User: What surface of the target, a DUF3892 domain-containing protein from Herbaspirillum, does this nanobody cover?
Target: MPIIRVITAVNYNKQGNVQYVRWGLANTDTNRWMAAPSESHVIHVLEALKYGEEVWTVFADGDKIVPGPRVQAVKLRPGLKTIALQHPEGEEPAHTLERMAVF
Starting nanobody: EVQLVESGGGLVRAGGSLRLSCAASLRTYSRFVNAIGWFRQDPGKEREFVAAINWNGGSTSYPDSVKGRFTISKDNARNAVYLQMNNLKPEDTAVYYCAVQFLFQRGYNGFSYWGQGTQVTVSS

A model of the two together, with the target as the first chain:
């Protein structure tokens, strides 16, 4: 499927948990936005993941952007979920959730 | 992490040929590649575009200075890009770099993850 969602920035609540994201819909065959990034509550990201949609990230590299890890849902506690980034095993990742652009 | 490594440079007489290779360690990010390109740089000069190949569709572009002499090609399975350089001239002497353009980036300023470069020297 050439269509994915891409998170470009995150917003934290007072407890330090992700509350909103800025994300868009992109076509990986053209590497263009189909729907420009806009702000949404994180529950919509969790719903997209529940329906099996791919959600990816991007990170700043100077004036450029580069791709970052895929997003997954994780439990904070029973009945409460949040998002996390998928990281390769064995090494400290460079592109972590805490290093994403914030708004 | 993403890493590109150039190889295949060397010393060659004018009129000769060389084939450069760019090995890309893209991991899960290969689907986000828009293009891979070759650039070259003489000491004290700005980096010059040499060739690019779009990852989807495989269209190529070249400046007039190398058109007809240089051919870029790719092997998507190996995440590798090649530059066949024929009829080399002394003015082709430079360090050659490959780089990748991801996602929403366009133009020559949109290339990232530059390799260390490989020296090409063309003697008269």
């Amino acid at each position: 499927m050439p269509i994915i969602r891409v998170i470009t920035a995150v917003n934290y609540n007072k407890q330090g948990n992700v509350q909103y994201v800025r994300w868009g819909l992109a076509n990986t065959d053209t590497n263009r936005w189909m729907a420009a990034p806009s702000e949404s509550h994180v529950i919509h990201v969790l719903e997209a993941l529940k329906y099996g949609e791919e959600v990816w990230t991007v990170f700043a590299d100077g004036d450029k952007i580069v791709p970052g890890p895929r997003v997954q849902a994780v439990k904070l506690r029973p009945g409460l979920k949040t998002i996390a980034l998928q990281h390769p095993e064995g090494e400290e990742p460079a592109h972590t959730l805490e290093r994403m652009a914030v708004f | 992490e993403v890493q590109l490594v150039e190889s295949g440079g060397g010393l060659v007489r004018a009129g000769g040929s060389l084939r450069l290779s760019c090995a890309a360690s893209l991991r899960t990010y290969s689907r986000f590649v828009n293009a891979i390109g070759w650039f070259r740089q003489d000491p004290g000069k700005e980096r010059e575009f040499v060739a690019a190949i779009n990852w989807n569709g495989g269209s190529t572009s070249y400046p007039d200075s190398v058109k007809g002499r240089f051919t870029i090609s790719k092997d998507n399975a190996r995440n590798a890009v090649y530059l066949q350089m024929n009829n080399l001239k002394p003015e082709d002497t430079a360090v050659y770099y490959c780089a990748v353009q991801f996602l929403f980036q366009r133009g020559y300023n949109g290339f990232s993850y530059w390799g260390q470069g490989t020296q090409v020297t063309v003697s008269s």

Advisor: It covers several strands and their loops, including target Trp56 and Pro67, the stretch from Ala26 to Trp33, and Lys64 to Val66. All structures and binding effects here are computed, not measured. Numbering runs sequentially along each chain, without an antibody scheme. Edits are always to the binder, and each step is compared with the parent sequence, the best design so far.

User: Is Phe32→Leu with Gln101→Arg an upgrade?

Advisor: Yes, a predicted upgrade, and both edits enter the parent sequence. In CDR1, Leu32 keeps phenylalanine's hold on target Trp56 and Pro67 but leaves Ile4 and Thr28. Binder Arg31 now reaches target Ile3, Ile4 and Trp56, perhaps using the freed space. In CDR3, Arg101 only grazes target Asn31. Neither edit can be credited alone.

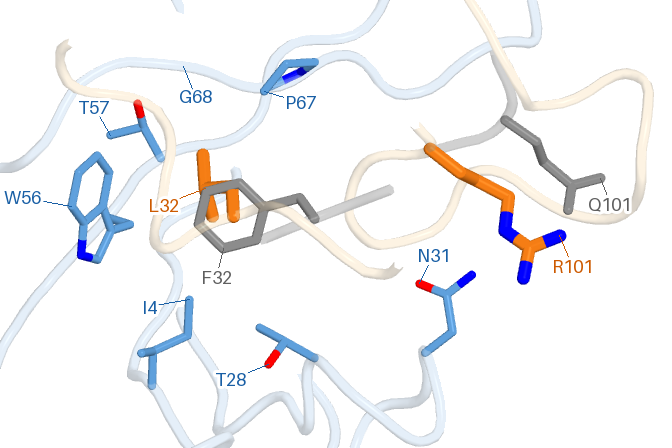
Phe32→Leu and Gln101→Arg near target Trp56, Pro67 and Asn31, with old side chains gray, new ones orange and target residues blue. Here and below, any dashes link polar atoms that lie close in one sampled model; the discussion ignores those that don't recur across predictions.

User: Does binding get worse or better with Leu32→Phe, Arg101→Ile, Phe104→Leu and Gln105→Ser?

Advisor: Much worse, most likely, with no reliable binding position predicted. In the parent sequence, CDR3's Phe104 lies against target Ala26, Arg32, Trp33, Val58 and Ile65. Leucine may fill that largely hydrophobic site poorly, but any of the edits could contribute.

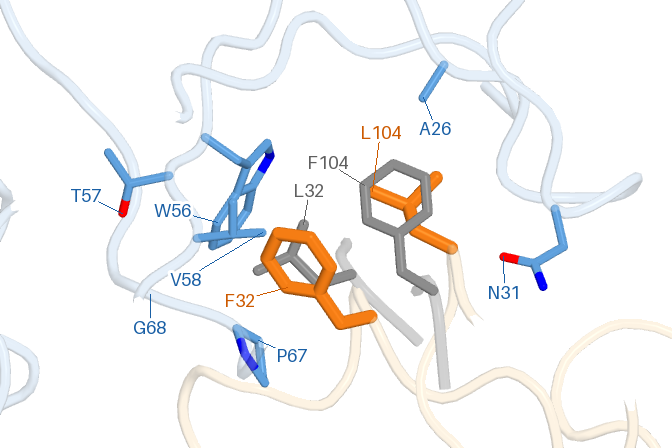
Phe104→Leu and Leu32→Phe near target Ala26, Asn31, Trp56 and Pro67.

User: Are Leu32→Ser and Leu103→Phe favourable together?

Advisor: No, they are predicted to be strongly unfavourable. Small, polar Ser32 hardly reaches target Trp56 and Pro67, which leucine covers. Phe103 extends from target Ala26 and Thr28 to Asn27, Asn31 and Trp33, so it either fails to compensate or adds strain of its own.

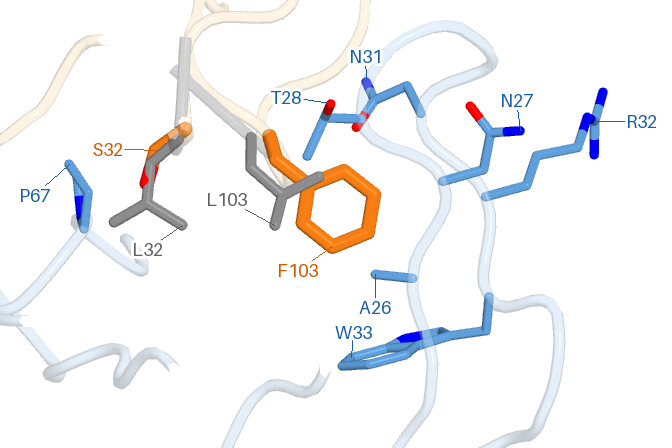
Leu103→Phe and Leu32→Ser near target Ala26, Thr28, Trp33 and Pro67.

User: Is the combination of Tyr29→Ser, Asn34→His, Arg101→Gln and Arg106→Thr an upgrade?

Advisor: Yes, a predicted upgrade, and all four carry forward. His34, like asparagine, hydrogen-bonds to the backbone of target Thr28 and Asp29, and binder Asn54 gains a bond to that aspartate. Ser29 gives up contact with target Pro67 and Gly68, Thr106 loses a bond to target Asn31, and Gln101 makes no lasting contact. These contacts don't readily explain the gain.

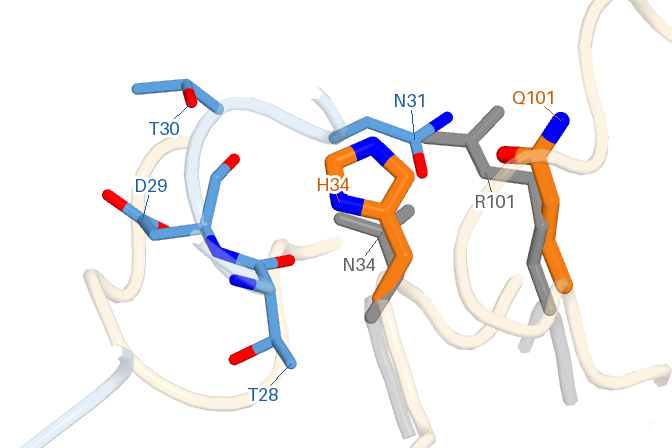
Asn34→His and Arg101→Gln near target Thr28, Asp29, Thr30 and Asn31.

User: Is binding worse or better with Leu32→Phe, Asn54→Ser, Gly57→Tyr and Phe102→Arg?

Advisor: Far worse, most likely. Phe32 adds target Ile4, and Tyr57 adds packing with target Pro2 and Asp29. However, Ser54 loses asparagine's bond to the Asp29 backbone, and Arg102 puts a charge against target Pro67 in place of an aromatic ring. Their separate costs are unresolved.

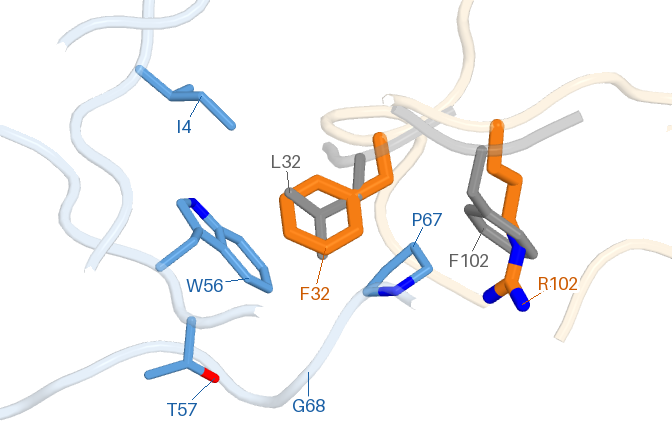
Leu32→Phe and Phe102→Arg near target Ile4, Trp56 and Pro67.

User: Is Leu32→Tyr favourable?

Advisor: No, the prediction is unfavourable. Tyrosine keeps target Trp56 and Pro67, adds Ile4 and Gly68, and hydrogen-bonds to the backbone of Thr57 and Gly68. The extra contacts don't explain a loss; possibly fitting the ring and burying its hydroxyl cost more than they return.

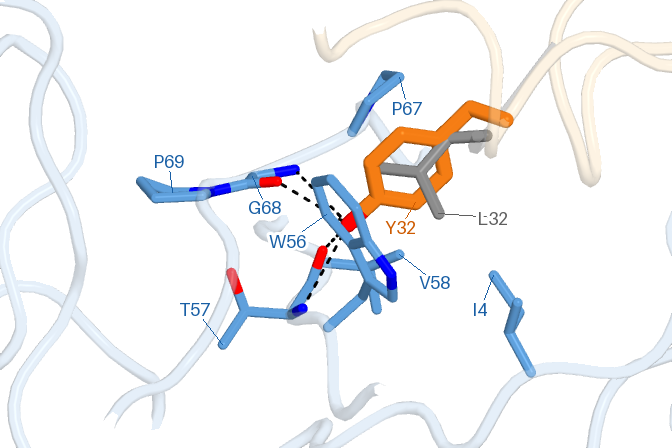
Leu32→Tyr near target Ile4, Trp56, Thr57, Pro67 and Gly68.

User: Is Phe102→Arg alone an upgrade?

Advisor: No, a large predicted downgrade. Both side chains touch target Pro67, so the difference is probably chemical: an aromatic face stacks well on proline, whereas arginine's charge prefers water. This edit could account for much of the loss in the earlier combination containing it.

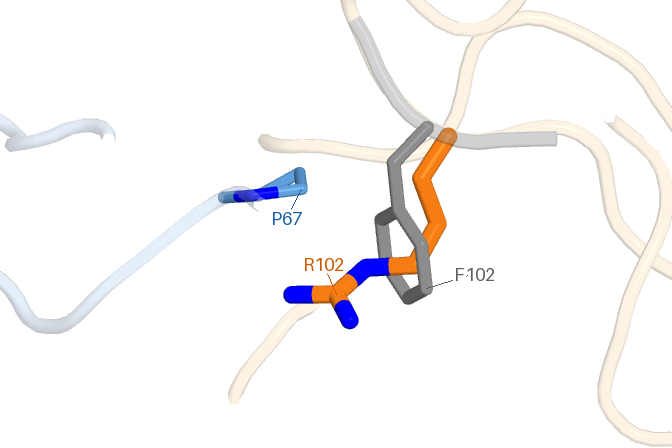
Phe102→Arg beside target Pro67.

User: Does Asn109→Asp make binding worse or better?

Advisor: Most likely neither, so the parent sequence stays. This CDR3 asparagine has no stable target contact, and aspartate only brushes target Lys64. Opposite charges probably gain little from such a loose encounter.

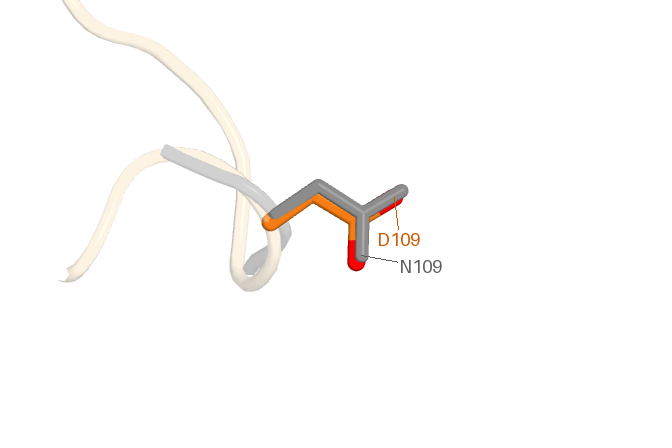
Asn109→Asp, with no target residue close enough to be drawn.

User: Is Gly57→Leu favourable?

Advisor: No, it is predicted to be very unfavourable. In CDR2, glycine's backbone hydrogen-bonds to target Asp29. Leucine merely leans against that aspartate, and binder Asn54 also loses a bond to it, although binder Asn56 gains one. Glycine may permit a loop shape that side chains disturb.

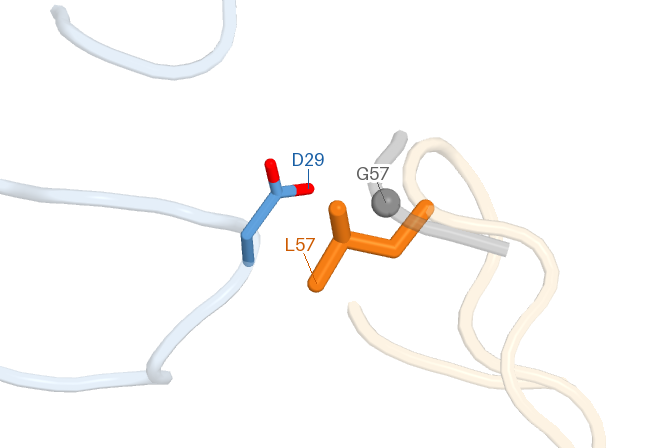
Gly57→Leu beside target Asp29.

User: Are Leu32→Phe, Gly57→Asp, Phe102→Trp and Phe104→Gly an upgrade together?

Advisor: No, a large predicted downgrade, with no dependable placement on the target. Gly104 removes the ring that meets target Ala26, Trp33 and Ile65, and Asp57 could repel target Asp29. Both are plausible causes, but neither is isolated.

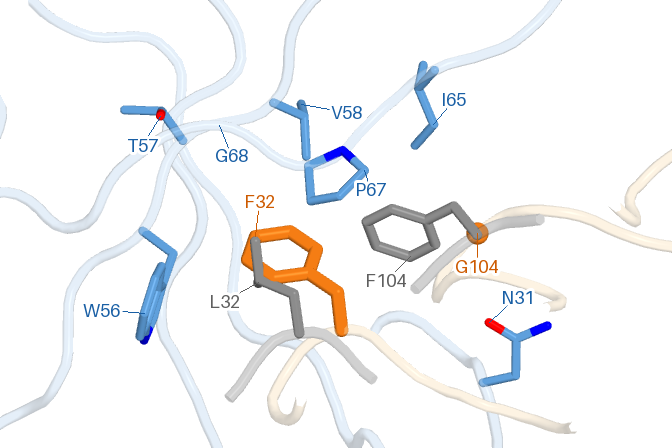
Leu32→Phe and Phe104→Gly near target Asn31, Trp56, Ile65 and Pro67.

User: Does binding get worse or better with Gln105→Asn?

Advisor: Better, most likely, and Asn105 joins the parent sequence. It keeps both the bond from its own backbone to target Asn31 and the side-chain bond to the backbone of target Ile65. It also nestles against Ile65, suggesting that the shorter amide fits more snugly.

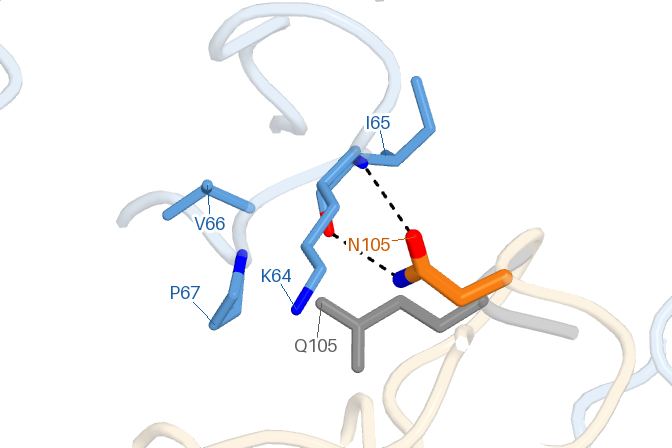
Gln105→Asn near target Lys64, Ile65, Val66 and Pro67.

User: Is Ser29→Asn with Leu103→Arg favourable?

Advisor: No, strongly unfavourable in the predictions. Binder position 29 touches target Pro67 either way. Arg103 bonds to the backbone of target Thr28 and Thr30 but drops leucine's contact with Asn31. Meanwhile binder Leu32 leaves target Trp56, and binder His34 loses its bond to target Thr28, so the new bonds may come with a poorer overall fit.

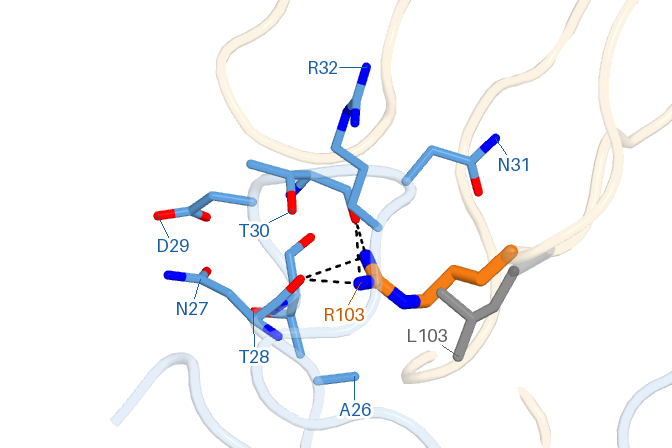
Leu103→Arg near target Thr28, Thr30 and Asn31.

User: Is Arg31→Ser with Asn54→Asp an upgrade?

Advisor: No, a predicted downgrade. Ser31 still touches target Trp56 and hydrogen-bonds to Glu54, but loses arginine's salt bridge and its reach to Met1 and Ile4. Binder Asp54 loses the bond to target Asp29's backbone and brings like charges together. Either edit could be responsible.

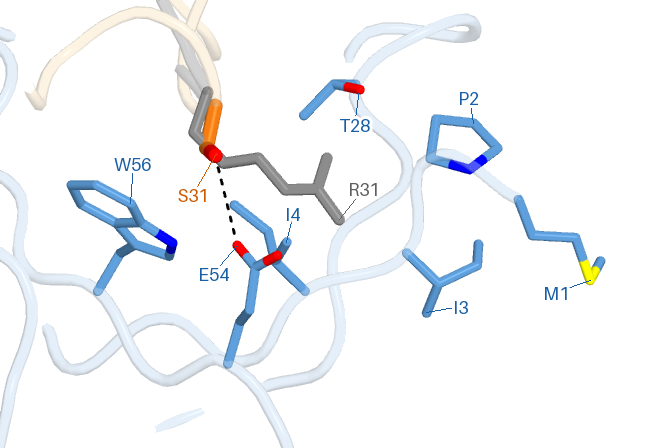
Arg31→Ser near target Met1, Ile4, Glu54 and Trp56.

User: Is binding worse or better with Ser29→Asn, Gly57→Ser, Phe102→Leu and Phe104→Ser?

Advisor: Much worse, most likely, and no trustworthy complex emerges. The binder loses its aromatic rings against target Pro67 and Trp33, along with the glycine beside target Asp29. These losses probably matter, though their shares are unknown.

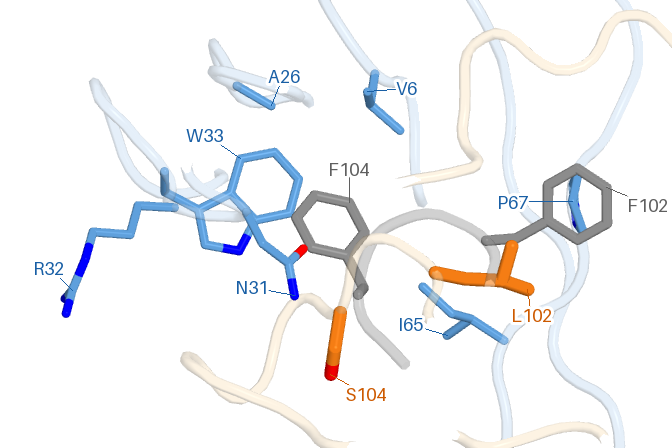
Phe104→Ser and Phe102→Leu near target Ala26, Trp33, Ile65 and Pro67.

User: Is His34→Asn favourable?

Advisor: No, it is predicted to be unfavourable. Asparagine still touches target Asn31 but here loses the bonds to the backbone of target Thr28 and Asp29. Binder Asn54 and Gly57 also lose their bonds to Asp29. Histidine may steady this whole network, which suggests it contributed to the earlier gain.

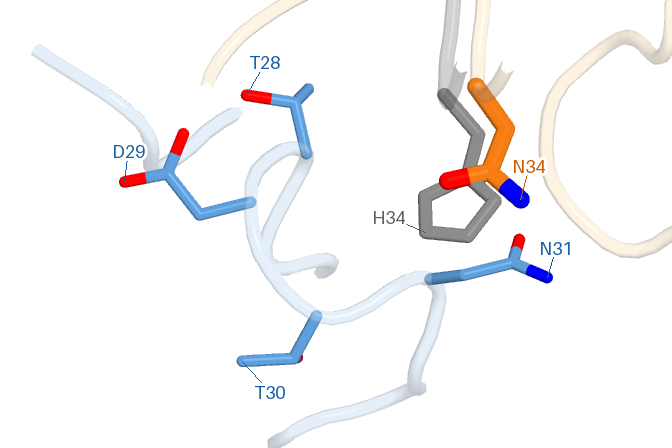
His34→Asn near target Thr28, Asp29, Thr30 and Asn31.

User: Is Leu32→Met with Phe104→Lys an upgrade?

Advisor: No, a large predicted downgrade. Met32 retains target Trp56 and Pro67 and adds Ile4. Lys104 keeps target Trp33 and adds a bond to the Asn31 backbone, but abandons Ala26 and Ile65. A charge in that hydrophobic site is the likelier cause, though the edits are not separated.

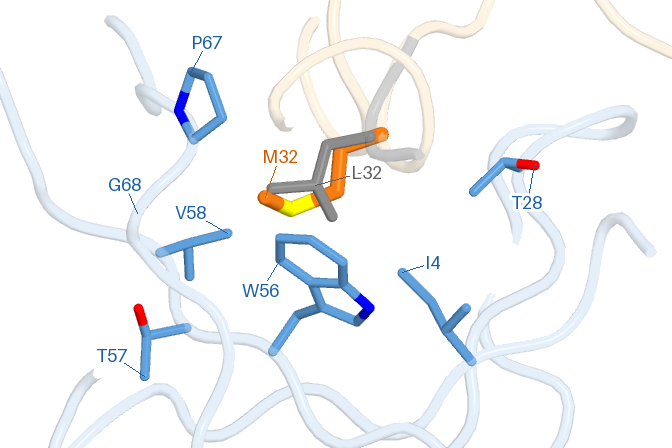
Leu32→Met near target Ile4, Trp56 and Pro67.

User: Do Leu32→Gly and Tyr113→Trp make binding worse or better?

Advisor: Far worse, most likely. Gly32 loses target Trp56 and scarcely meets Pro67, while binder Arg31 slips off target Ile4. Either aromatic residue at binder position 113 only skims target Val66, so the missing leucine side chain is the more plausible cause.

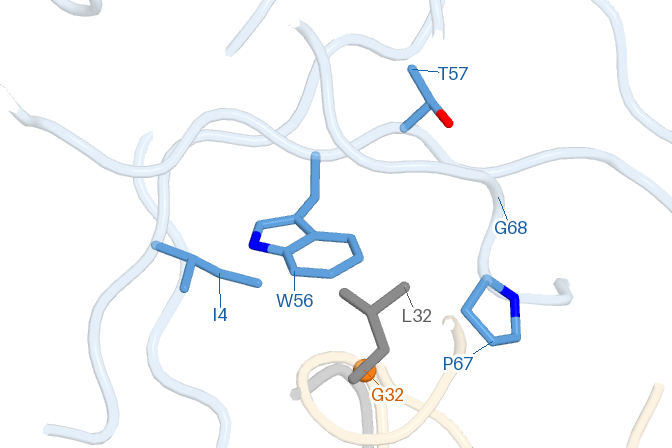
Leu32→Gly near target Ile4, Trp56 and Pro67.

User: Is Asn105→Met favourable?

Advisor: No, the prediction is unfavourable. Methionine rests against target Lys64 and Ile65, and the binder backbone still bonds to target Asn31. The side-chain bond to Ile65's backbone disappears, however. Glutamine and asparagine both make it, so an amide seems more valuable here than added hydrophobic contact.

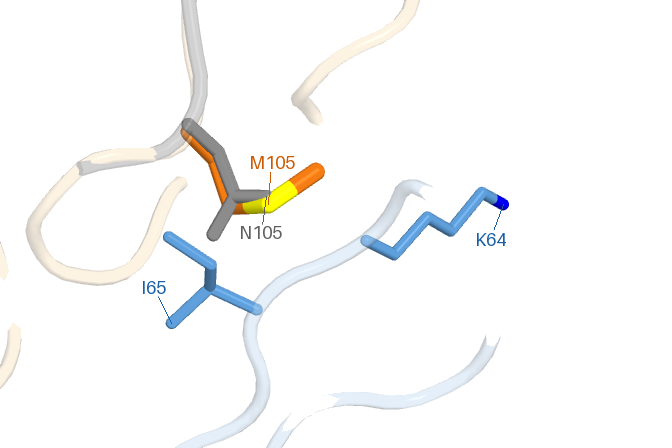
Asn105→Met beside target Lys64 and Ile65.

User: Is Thr28→Met with Arg31→Trp an upgrade?

Advisor: No, a predicted downgrade. Binder Met28 touches target Trp56 just as threonine does. Trp31 stays against target Glu54 and Trp56 but loses the salt bridge, the bond to Met1's backbone and the contact with Ile4. That points to arginine's charge and reach, without isolating them.

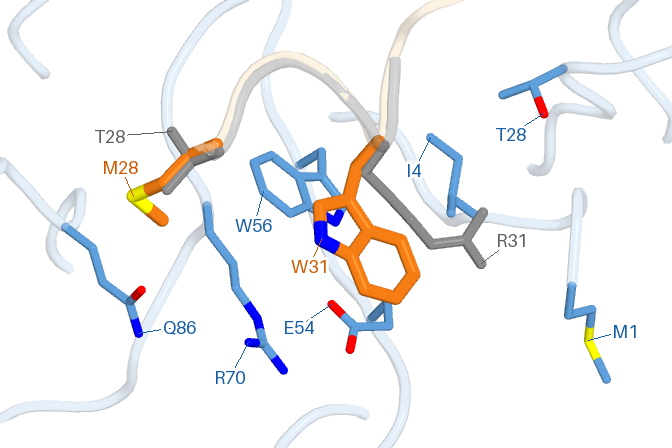
Arg31→Trp and Thr28→Met near target Met1, Ile4, Glu54 and Trp56.

User: Which design is best overall?

Advisor: The parent sequence carrying Tyr29→Ser, Phe32→Leu, Asn34→His, Gln105→Asn and Arg106→Thr, with position 101 back at glutamine. It is predicted to bind far better than the start, with a confidently modelled interface.
Final nanobody: EVQLVESGGGLVRAGGSLRLSCAASLRTSSRLVHAIGWFRQDPGKEREFVAAINWNGGSTSYPDSVKGRFTISKDNARNAVYLQMNNLKPEDTAVYYCAVQFLFNTGYNGFSYWGQGTQVTVSS

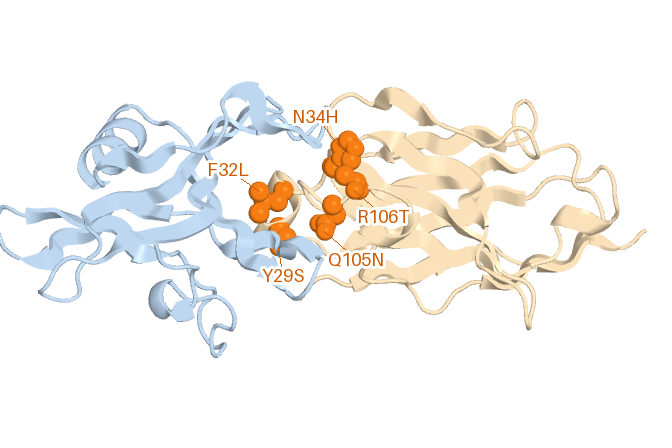
The whole final complex, with the target pale blue, the binder pale orange and side chains that differ from the start as orange spheres.

User: What does this target want from a binder?

Advisor: The predictions favour hydrophobic cover on two patches. Around target Trp56 and Pro67, that means a medium-sized leucine at binder position 32 and phenylalanine at 102. Against target Ala26, Trp33 and Ile65, it means phenylalanine at 104, with binder Leu103 alongside on target Thr28 and Asn31. Every design replacing Phe104 fares far worse, though each carries other edits too.

They also favour well-placed polar groups. Binder His34, Asn54 and Gly57 bond to the target loop around Asp29, and the short amide of binder Asn105 meets the backbone of target Ile65. Binder Arg31 pairs with target Glu54, though its support comes only from combined edits.

The predictions argue against charges on the hydrophobic patches, tyrosine or very small residues at binder position 32, a side chain at 57, and losing the amide at 105. Extra contacts alone are a poor guide, since several edits add them and still weaken predicted binding.